# Reading a minibinder interface, mutation by mutation

The target was an integrating conjugative element protein from Gilvimarinus.

Target sequence: MKRIATLLIALLCQETLGQSPETIADFGGNPFLKTPEIKLTPPRRDAYLNDHFPVHTPSMSPGRIRGGDLPLPHETAKLHPSFFVMGYDNYSVQWVSAHKQKLVEASAKGFVVNVESAAQLQQLRSILKPLTLIAAPGSSFTELWGVQHYPFFVHQGVLTQ

Starting binder: MRSAEEFARDARQFFAFFAELIRRVRDTPEDPERRRKLRRELLDMLIEFIEVMAEEAAEAEEQ

Co-folded model of the target and the binder:
């Protein structure tokens, strides 16, 4: 599992940048020695889950997004991102459930930007299967696009609710 | 199952998208510390995306 993630990162860095391997993967000549010895053991999985929570995004809260659809900047839109953003609240869950078919058809990944624990994230995953949910803070969305509310869907260069 | 090609395509799109966002955050906030925090946040978000995708790929292989 960790080996799969490492292989995928190296592969993606090569293709995304289209440049020499030293552009991203060079962390002083030997990236494997810079990484702490990581074993796929149960105590390490538990620590990983606990260390990542809580996930807070103070700039965003559940609510309606005014002004209709928001076109993204051209350079961002042409990259064709497909994802949605939600939190751990009833408004988010109801909205994602109502749009689930189109989110699945778009292969959209969900970022859960306000969630207190691994247990809460697992509850969302159980309710919203088969959607992929990733817990991470989202202050950058507010900074870059001025959006202060979730849920929303980014697809085909447009942010919609 | 052709999940490797679909996975690589999705991952390429997300890497390119997040790299563009990291670049734009470099130019947006006036405060250098805030710029660094937002760039770190985007990088951490990309790392979490990759880890979750790798876990899903591993679960699919077990079937």
């Amino acid at each position: 599992m960790k080996r799969i993630a490492t292989l995928l990162i190296a592969l993606l860095c090569q293709e995304t940048l289209g440049q020499s391997p030293e552009t991203i993967a060079d962390f002083g000549g030997n990236p494997f020695l810079k990484t702490p010895e990581i074993k796929l053991t149960p105590p390490r999985r538990d620590a990983y889950l606990n260390d990542h929570f809580p996930v807070h995004t103070p700039s965003m809260s559940p609510g309606r997004i005014r002004g209709g659809d928001l076109p993204l900047p051209h350079e961002t839109a042409k990259l064709h991102p497909s994802f949605f953003v939600m939190g751990y609240d009833n408004y988010s869950v109801q909205w994602v459930s109502a749009h689930k078919q189109k989110l699945v058809e778009a292969s959209a990944k969900g970022f859960v930007v306000n969630v207190e624990s691994a247990a809460q994230l697992q509850q969302l995953r159980s309710i919203l299967k088969p959607l992929t949910l990733i817990a991470a803070p989202g202050s950058s969305f507010t900074e870059l696009w001025g959006v202060q509310h979730y849920p929303f869907f980014v697809h085909q260069g447009v942010l919609t609710q | 199952m052709r999940s490797a090609e679909e996975f690589a395509r999705d991952a390429r799109q997300f890497f390119a998208f997040f790299a563009e966002l990291i670049r734009r955050v470099r130019d947006t906030p006036e405060d250098p510390e805030r710029r660094r925090k937002l760039r770190r946040e985007l990088l951490d978000m990309l790392i979490e995306f990759i880890e979750v995708m790798a876990e899903e790929a591993a679960e699919a292989e077990e079937q």

Nothing here was measured: the structures and the outcomes alike were computer predictions.

## The target's N-terminal region and Lys109 patch

Step 1 changed binder arginine 12 to glutamate and isoleucine 47 to alanine. Arg12 had formed a salt bridge with target Glu15, while Ile47 had no consistent partner. Predicted binding was stronger, and the variant became the current lead. Glu12 only grazed target Thr6, and Ala47 target Tyr48, but the binder shifted, bringing its first helix against target His80 and Pro81. This new seating may have mattered more than the salt bridge.

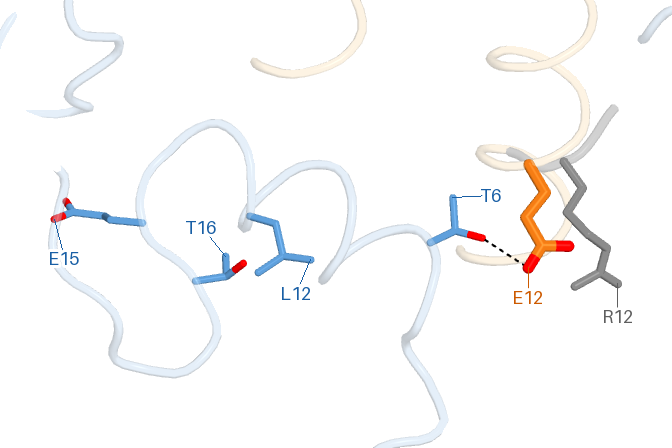
Binder arginine 12 (gray) to glutamate (orange), with target Thr6, Leu12, Glu15 and Thr16 in blue. Each close-up shows one of several predicted models, with close polar atoms joined by dashes; some don't hold up in repeat predictions, and the text doesn't count them.

Step 2 changed binder leucine 46 to phenylalanine and phenylalanine 49 to leucine. Leu46 had made no lasting contact, and Phe49 had rested on target Ile134. The result was a predicted gain, and both mutations were kept. Leu49 reached target Lys109 as well as Ile134, and the binder moved so that its Glu20 met target Glu75 and Leu79. Phe46 stayed off the target, so any contribution was probably indirect, perhaps through packing between the binder's helices.

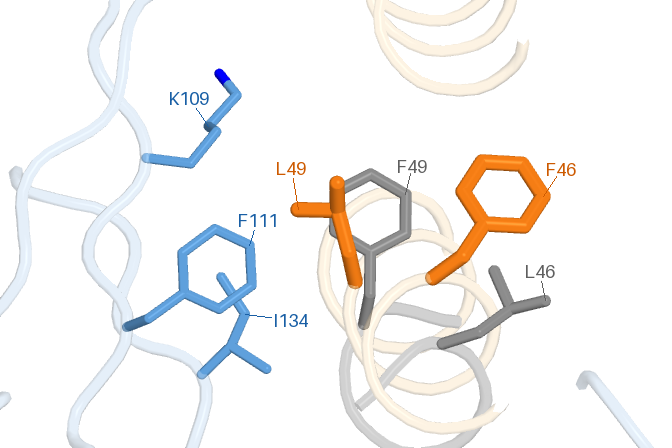
Binder leucine 46 to phenylalanine and phenylalanine 49 to leucine, with target Lys109, Phe111 and Ile134.

Step 3 changed binder methionine 53 to tryptophan and glutamate 56 to aspartate. Met53 had lain against target Lys109, and Glu56 had hydrogen-bonded to target Thr132. The modelled interaction got weaker, so the current lead stayed. Trp53 hardly reached Lys109, and Asp56 lost Thr132. Aspartate, one carbon shorter, probably could not span the gap, and a rigid ring may follow a lysine chain less easily than methionine does.

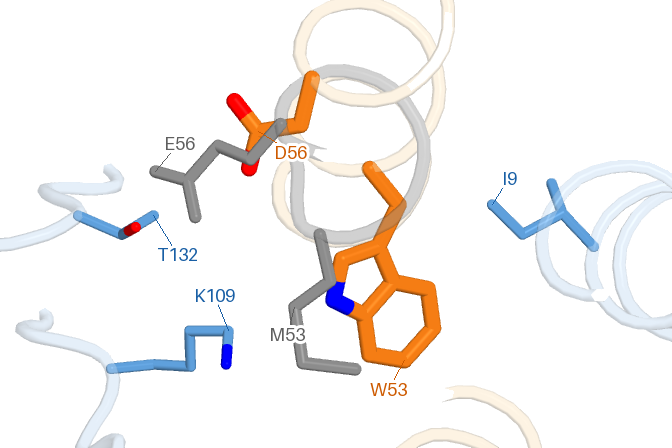
Binder methionine 53 to tryptophan and glutamate 56 to aspartate, with target Ile9, Lys109 and Thr132.

## The surfaces around target Thr76 and Ser140

Step 4 changed binder phenylalanine 17 to tryptophan and valine 25 to arginine. Phe17 had nestled among target Thr76, Pro81, Phe83 and Trp145, and Val25 had touched target Leu144. This brought a large predicted loss, and the pair was dropped. Trp17 hydrogen-bonded to target His80 but left Thr76, while Arg25 found no steady partner. The larger ring may have displaced the helix, and a charged side chain was probably a poor match for Leu144.

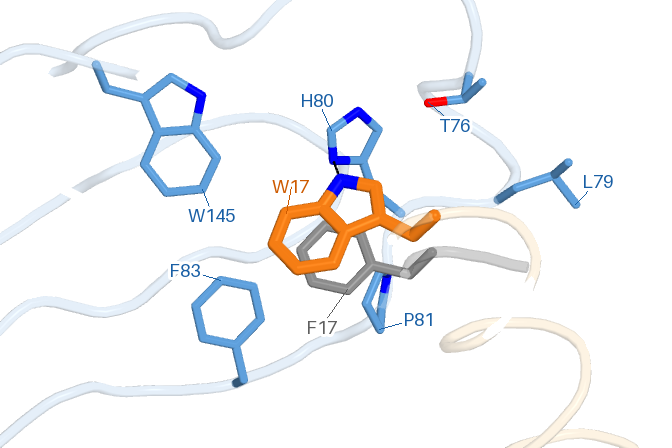
Binder phenylalanine 17 to tryptophan, with target Thr76, His80, Pro81, Phe83 and Trp145.

Step 5 combined binder glutamate 20 to lysine with methionine 53 to tryptophan. Glu20 had lain across target Glu75, Thr76 and Leu79, and Met53 against target Lys109. Predicted binding was much weaker than for the current lead. Lys20 kept only Glu75, and Trp53 merely brushed Lys109. Placing a positive charge near Glu75 apparently did not make up for the lost packing.

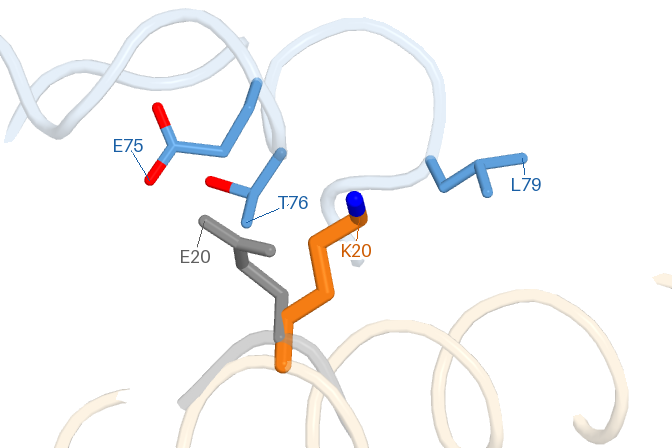
Binder glutamate 20 to lysine, with target Glu75, Thr76 and Leu79.

Step 6 changed binder phenylalanine 17 to histidine and methionine 45 to proline. Phe17 had occupied its pocket beside target Phe83 and Trp145, while Met45 had covered target Phe111, Ala136 and Phe141. The pair was predicted to be strongly deleterious. The binder could not be placed reliably, leaving no contacts to interpret. Histidine is more polar than phenylalanine, and proline interrupts a helix's backbone hydrogen bonds, so either could have been responsible.

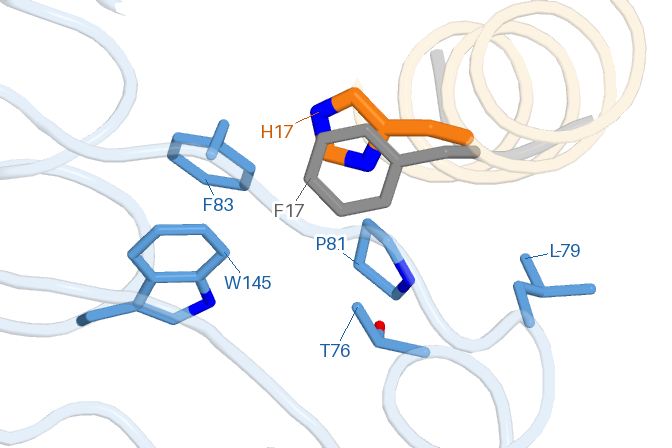
Binder phenylalanine 17 to histidine, overlaid on the earlier design's pose, with target Thr76, Pro81, Phe83 and Trp145.

Step 7 changed binder leucine 42 to proline and glutamate 56 to serine. Leu42 had rested on target Ser140, and Glu56 had bonded to target Thr132. The modelled interaction got far weaker, and neither mutation was kept. Pro42 only skimmed Ser140, and Ser56, like aspartate before it, lost Thr132. Proline probably also strained the second helix.

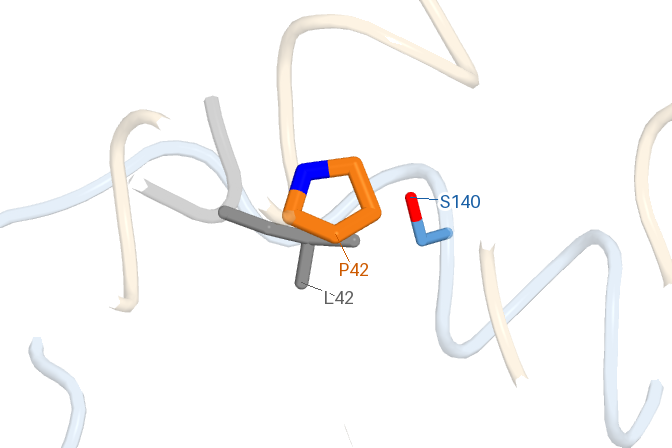
Binder leucine 42 to proline, beside target Ser140.

Step 8 changed binder glutamate 20 to isoleucine and leucine 42 to alanine. Glu20 had touched target Glu75, Thr76 and Leu79, and Leu42 target Ser140. The variant was expected to be a much weaker binder than the current lead. Ile20 lost Thr76, Ala42 scarcely reached Ser140, and binder Arg24 gave up its own hydrogen bond to Thr76. Since alanine suits helices, any harm at position 42 more likely came from lost bulk.

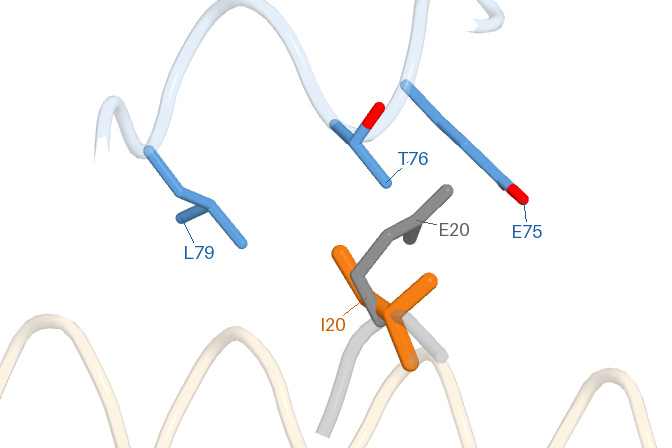
Binder glutamate 20 to isoleucine, with target Glu75, Thr76 and Leu79.

## Along the binder's second helix

Step 9 changed binder aspartate 44 to phenylalanine and glutamate 51 to arginine. Asp44 had lacked a steady partner, and Glu51 had touched target Lys2. The pair was predicted to be beneficial and entered the current lead. Phe44 settled against target His52, Ala136 and Pro137, whereas Arg51 only brushed the target's Leu49. The binder's own Leu49 also reached target Phe111. Covering more surface with an aromatic ring seemed the likelier reason, although neither mutation was tried alone.

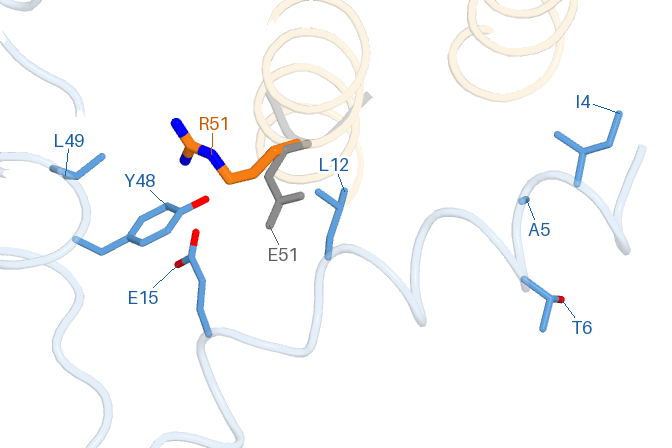
Binder glutamate 51 to arginine, with target residues including Glu15, Tyr48 and Leu49.

Step 10 changed binder arginine 2 to glutamate and leucine 38 to tryptophan. Arg2 had grazed target Thr132, and Leu38 had sat against target Ser139 and Glu143. Predicted binding was weaker, and the variant was set aside. Glu2 made no lasting contact, while Trp38 kept Glu143 and traded Ser139 for a backbone hydrogen bond with target Ser140. Binder Glu30 also came close to Glu143, so repulsion between like charges may have contributed.

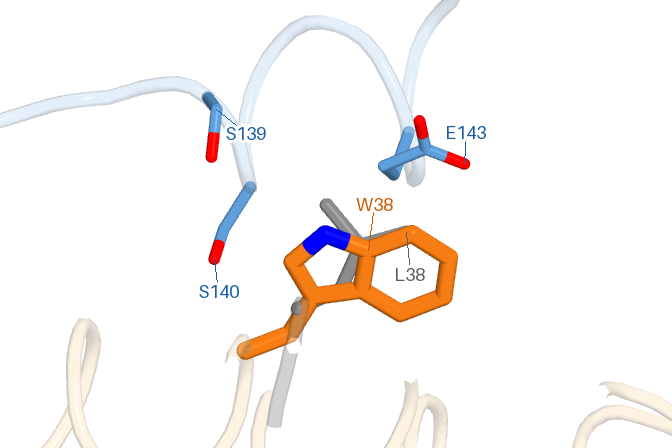
Binder leucine 38 to tryptophan, with target Ser139, Ser140 and Glu143.

## The aromatic face of the binder's first helix

Step 11 changed binder phenylalanine 17 to glycine and phenylalanine 18 to tryptophan. Phe17 had filled the pocket by target Phe83 and Trp145, and Phe18 had leaned on target Phe111. The predicted loss was large, leaving the current lead in place. Trp18 spread over target Pro81, Phe83, Phe111 and Phe141, but Gly17 made only glancing contacts. A bigger neighbor apparently could not replace the missing ring, and glycine may have loosened the helix.

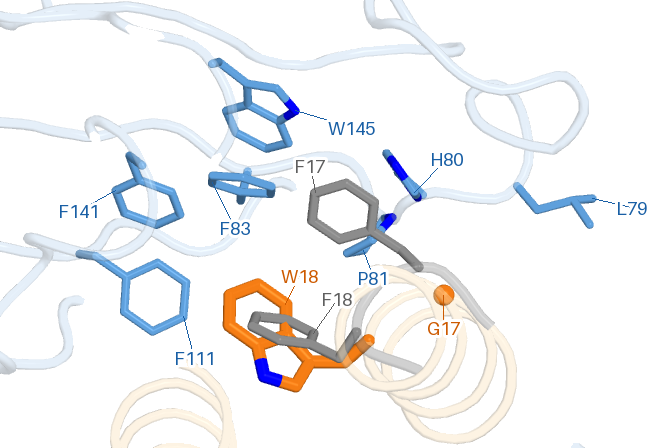
Binder phenylalanine 17 to glycine and phenylalanine 18 to tryptophan, with target Pro81, Phe83, Phe111, Phe141 and Trp145.

Step 12 paired binder aspartate 10 to tryptophan with phenylalanine 17 to tryptophan. Asp10 had formed a salt bridge with target Lys109, and Phe17 had touched target Thr76, Pro81, Phe83 and Trp145. The modelled interaction got much weaker, and both mutations were discarded. Trp10 met target Pro81, Lys109 and Phe111 and bonded to the backbone of target Ser82, while Trp17 exchanged Pro81 for target Leu79. Binder Phe14 lost Lys109 and binder Phe18 lost Phe111, suggesting that the bulky rings disturbed the existing fit.

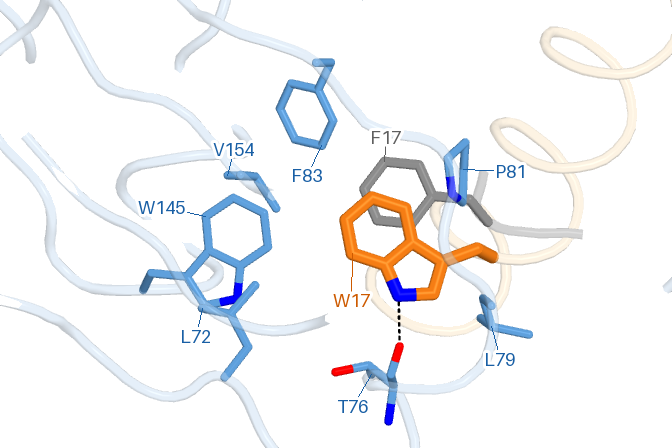
Binder phenylalanine 17 to tryptophan, with target Thr76, Leu79, Pro81, Phe83 and Trp145.

## The target's stretch from Ile134 to Trp145

Step 13 changed binder glutamate 48 to lysine and leucine 49 to glutamine. Glu48 had lightly touched target His52, Ile134 and Ala135, and Leu49 had pressed against target Lys109, Phe111 and Ile134. Predicted binding was far weaker than for the current lead. Lys48 formed a salt bridge with target Asp51 and Gln49 kept leucine's partners, but binder Asp10 lost its bridge to Lys109. Burying a polar amide against nonpolar side chains may have cost more than the new bridge returned.

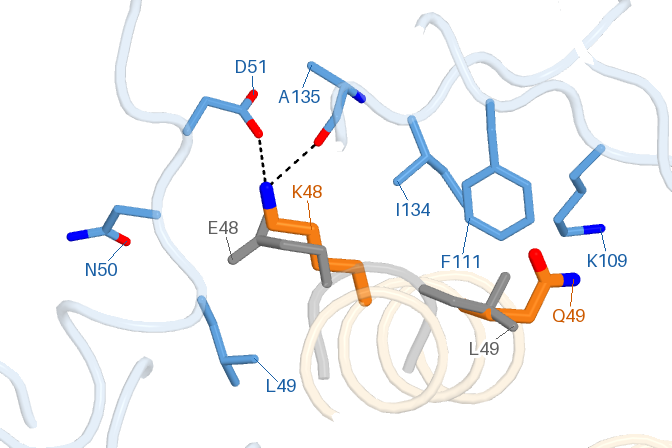
Binder glutamate 48 to lysine and leucine 49 to glutamine, with target Asp51, Lys109, Phe111, Ile134 and Ala135.

Step 14 changed binder leucine 42 to alanine and alanine 47 to valine. Leu42 had rested on target Ser140, and Ala47 had just reached target Leu12. The pair was predicted to be strongly deleterious and was dropped. Ala42 hardly met Ser140, Val47 had no steady partner, and binder Glu20 lost target Glu75 and Leu79. Together with steps 7 and 8, this suggested that leucine's bulk helped seat the binder.

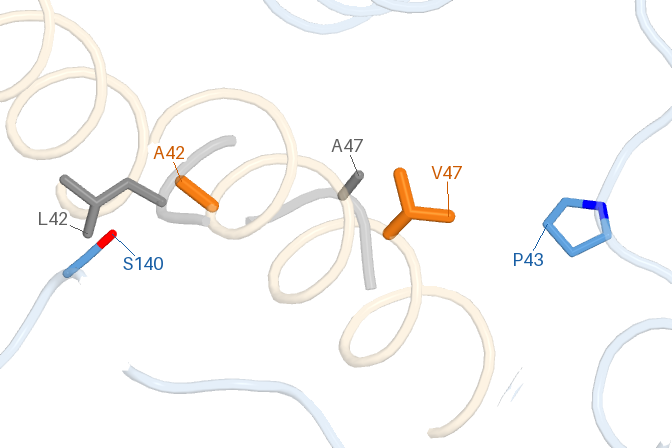
Binder leucine 42 to alanine and alanine 47 to valine, with target Pro43 and Ser140.

Step 15 changed binder leucine 21 to lysine and lysine 37 to aspartate. Leu21 had touched target Leu144, while Lys37 had made no consistent contact. The variant was expected to be a weaker binder, so the current lead stood. Lys21 lay along target Leu144 and Trp145, and Asp37 remained unengaged. Lysine's carbon chain can partly imitate leucine, but its charge was probably unwelcome on this nonpolar patch.

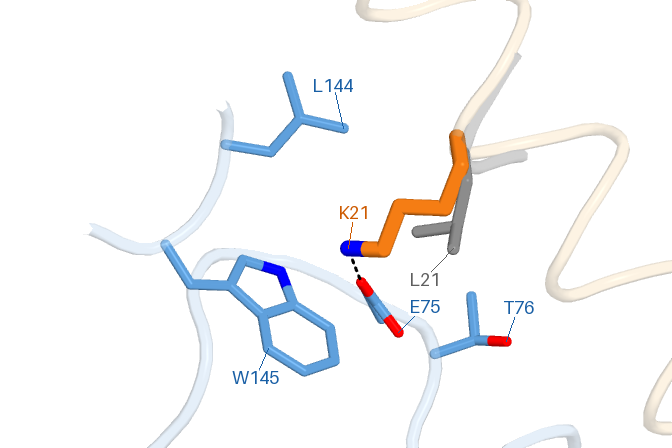
Binder leucine 21 to lysine, with target Glu75, Thr76, Leu144 and Trp145.

Step 16 changed binder phenylalanine 18 to valine and glutamate 48 to serine. Phe18 had met target Phe111, and Glu48 had skimmed target His52, Ile134 and Ala135. A large predicted loss ruled the pair out. Ser48 hydrogen-bonded to the backbone of Ala135, but Val18 lost contact with the target, and binder Glu41 lost its bond to the backbone of target Ser139. Valine was probably too short to stand in for the ring.

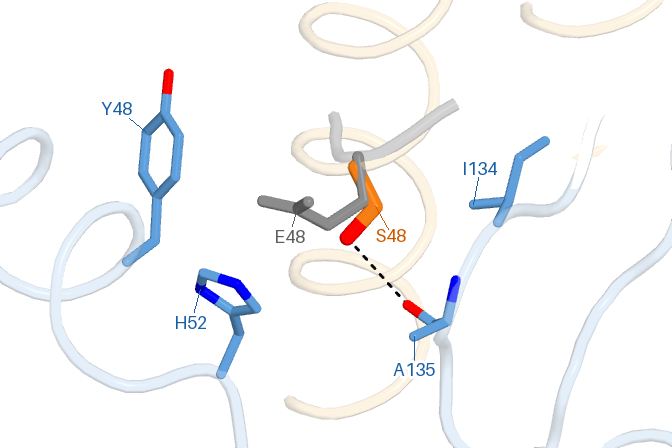
Binder glutamate 48 to serine, with target Tyr48, His52, Ile134 and Ala135.

Step 17 changed binder glutamate 12 to asparagine and glutamate 48 to proline. Both had made only faint contacts, Glu12 with target Met1 and Glu48 with target His52, Ile134 and Ala135. The modelled interaction got much weaker, and neither mutation was kept. Asn12 had no steady partner, Pro48 leaned on Ile134, and binder Asp10 lost its salt bridge as the pose shifted. A proline in mid-helix plausibly distorted the backbone that positioned its neighbors.

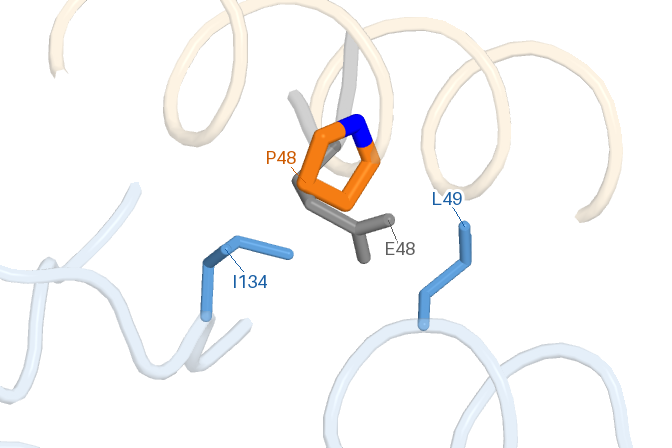
Binder glutamate 48 to proline, with the earlier binder overlaid on the new pose, beside target Leu49 and Ile134.

## The interface as a whole

The best design came from step 9 and carried the mutations of steps 1, 2 and 9: Glu12, Phe44, Phe46, Ala47, Leu49 and Arg51. Its interface was modelled with confidence, and its predicted binding was much stronger than that of the starting design.

Final binder: MRSAEEFARDAEQFFAFFAELIRRVRDTPEDPERRRKLRRELLFMFAELIRVMAEEAAEAEEQ

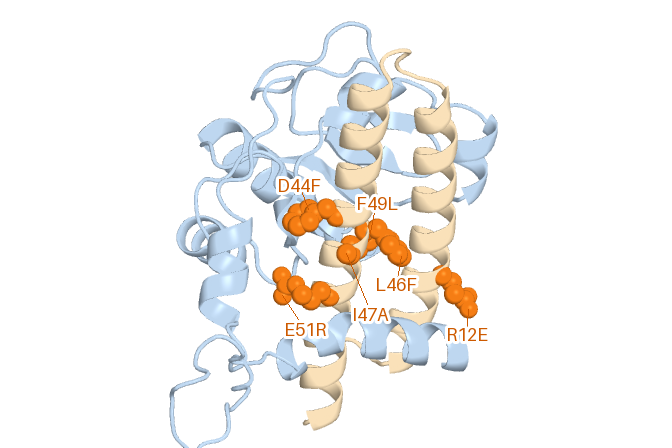
The final complex, with the target in pale blue, the binder in pale orange and the side chains changed from the start as orange spheres.

Because mutations always came in pairs, the preferences of single positions remained inferences. On the binder's first helix, the predictions favored phenylalanine at 17 in the pocket by target Phe83 and Trp145, phenylalanine at 18 against target Phe111, and aliphatic side chains at 21 and 25 against target Leu144. On the second helix they favored leucines at 38, 42 and 49, an aromatic ring at 44 over target Ala136 and Pro137, and flexible methionines at 45 and 53.

Around this nonpolar center, they favored keeping binder Asp10 paired with target Lys109, binder Glu20 and Arg24 near target Glu75 and Thr76, and glutamates at 41 and 56 to reach target Ser139 and Thr132. They argued against proline or glycine within the helices, polar or charged groups at nonpolar contacts, smaller side chains at 18 and 42, and tryptophan where a smaller residue already fitted.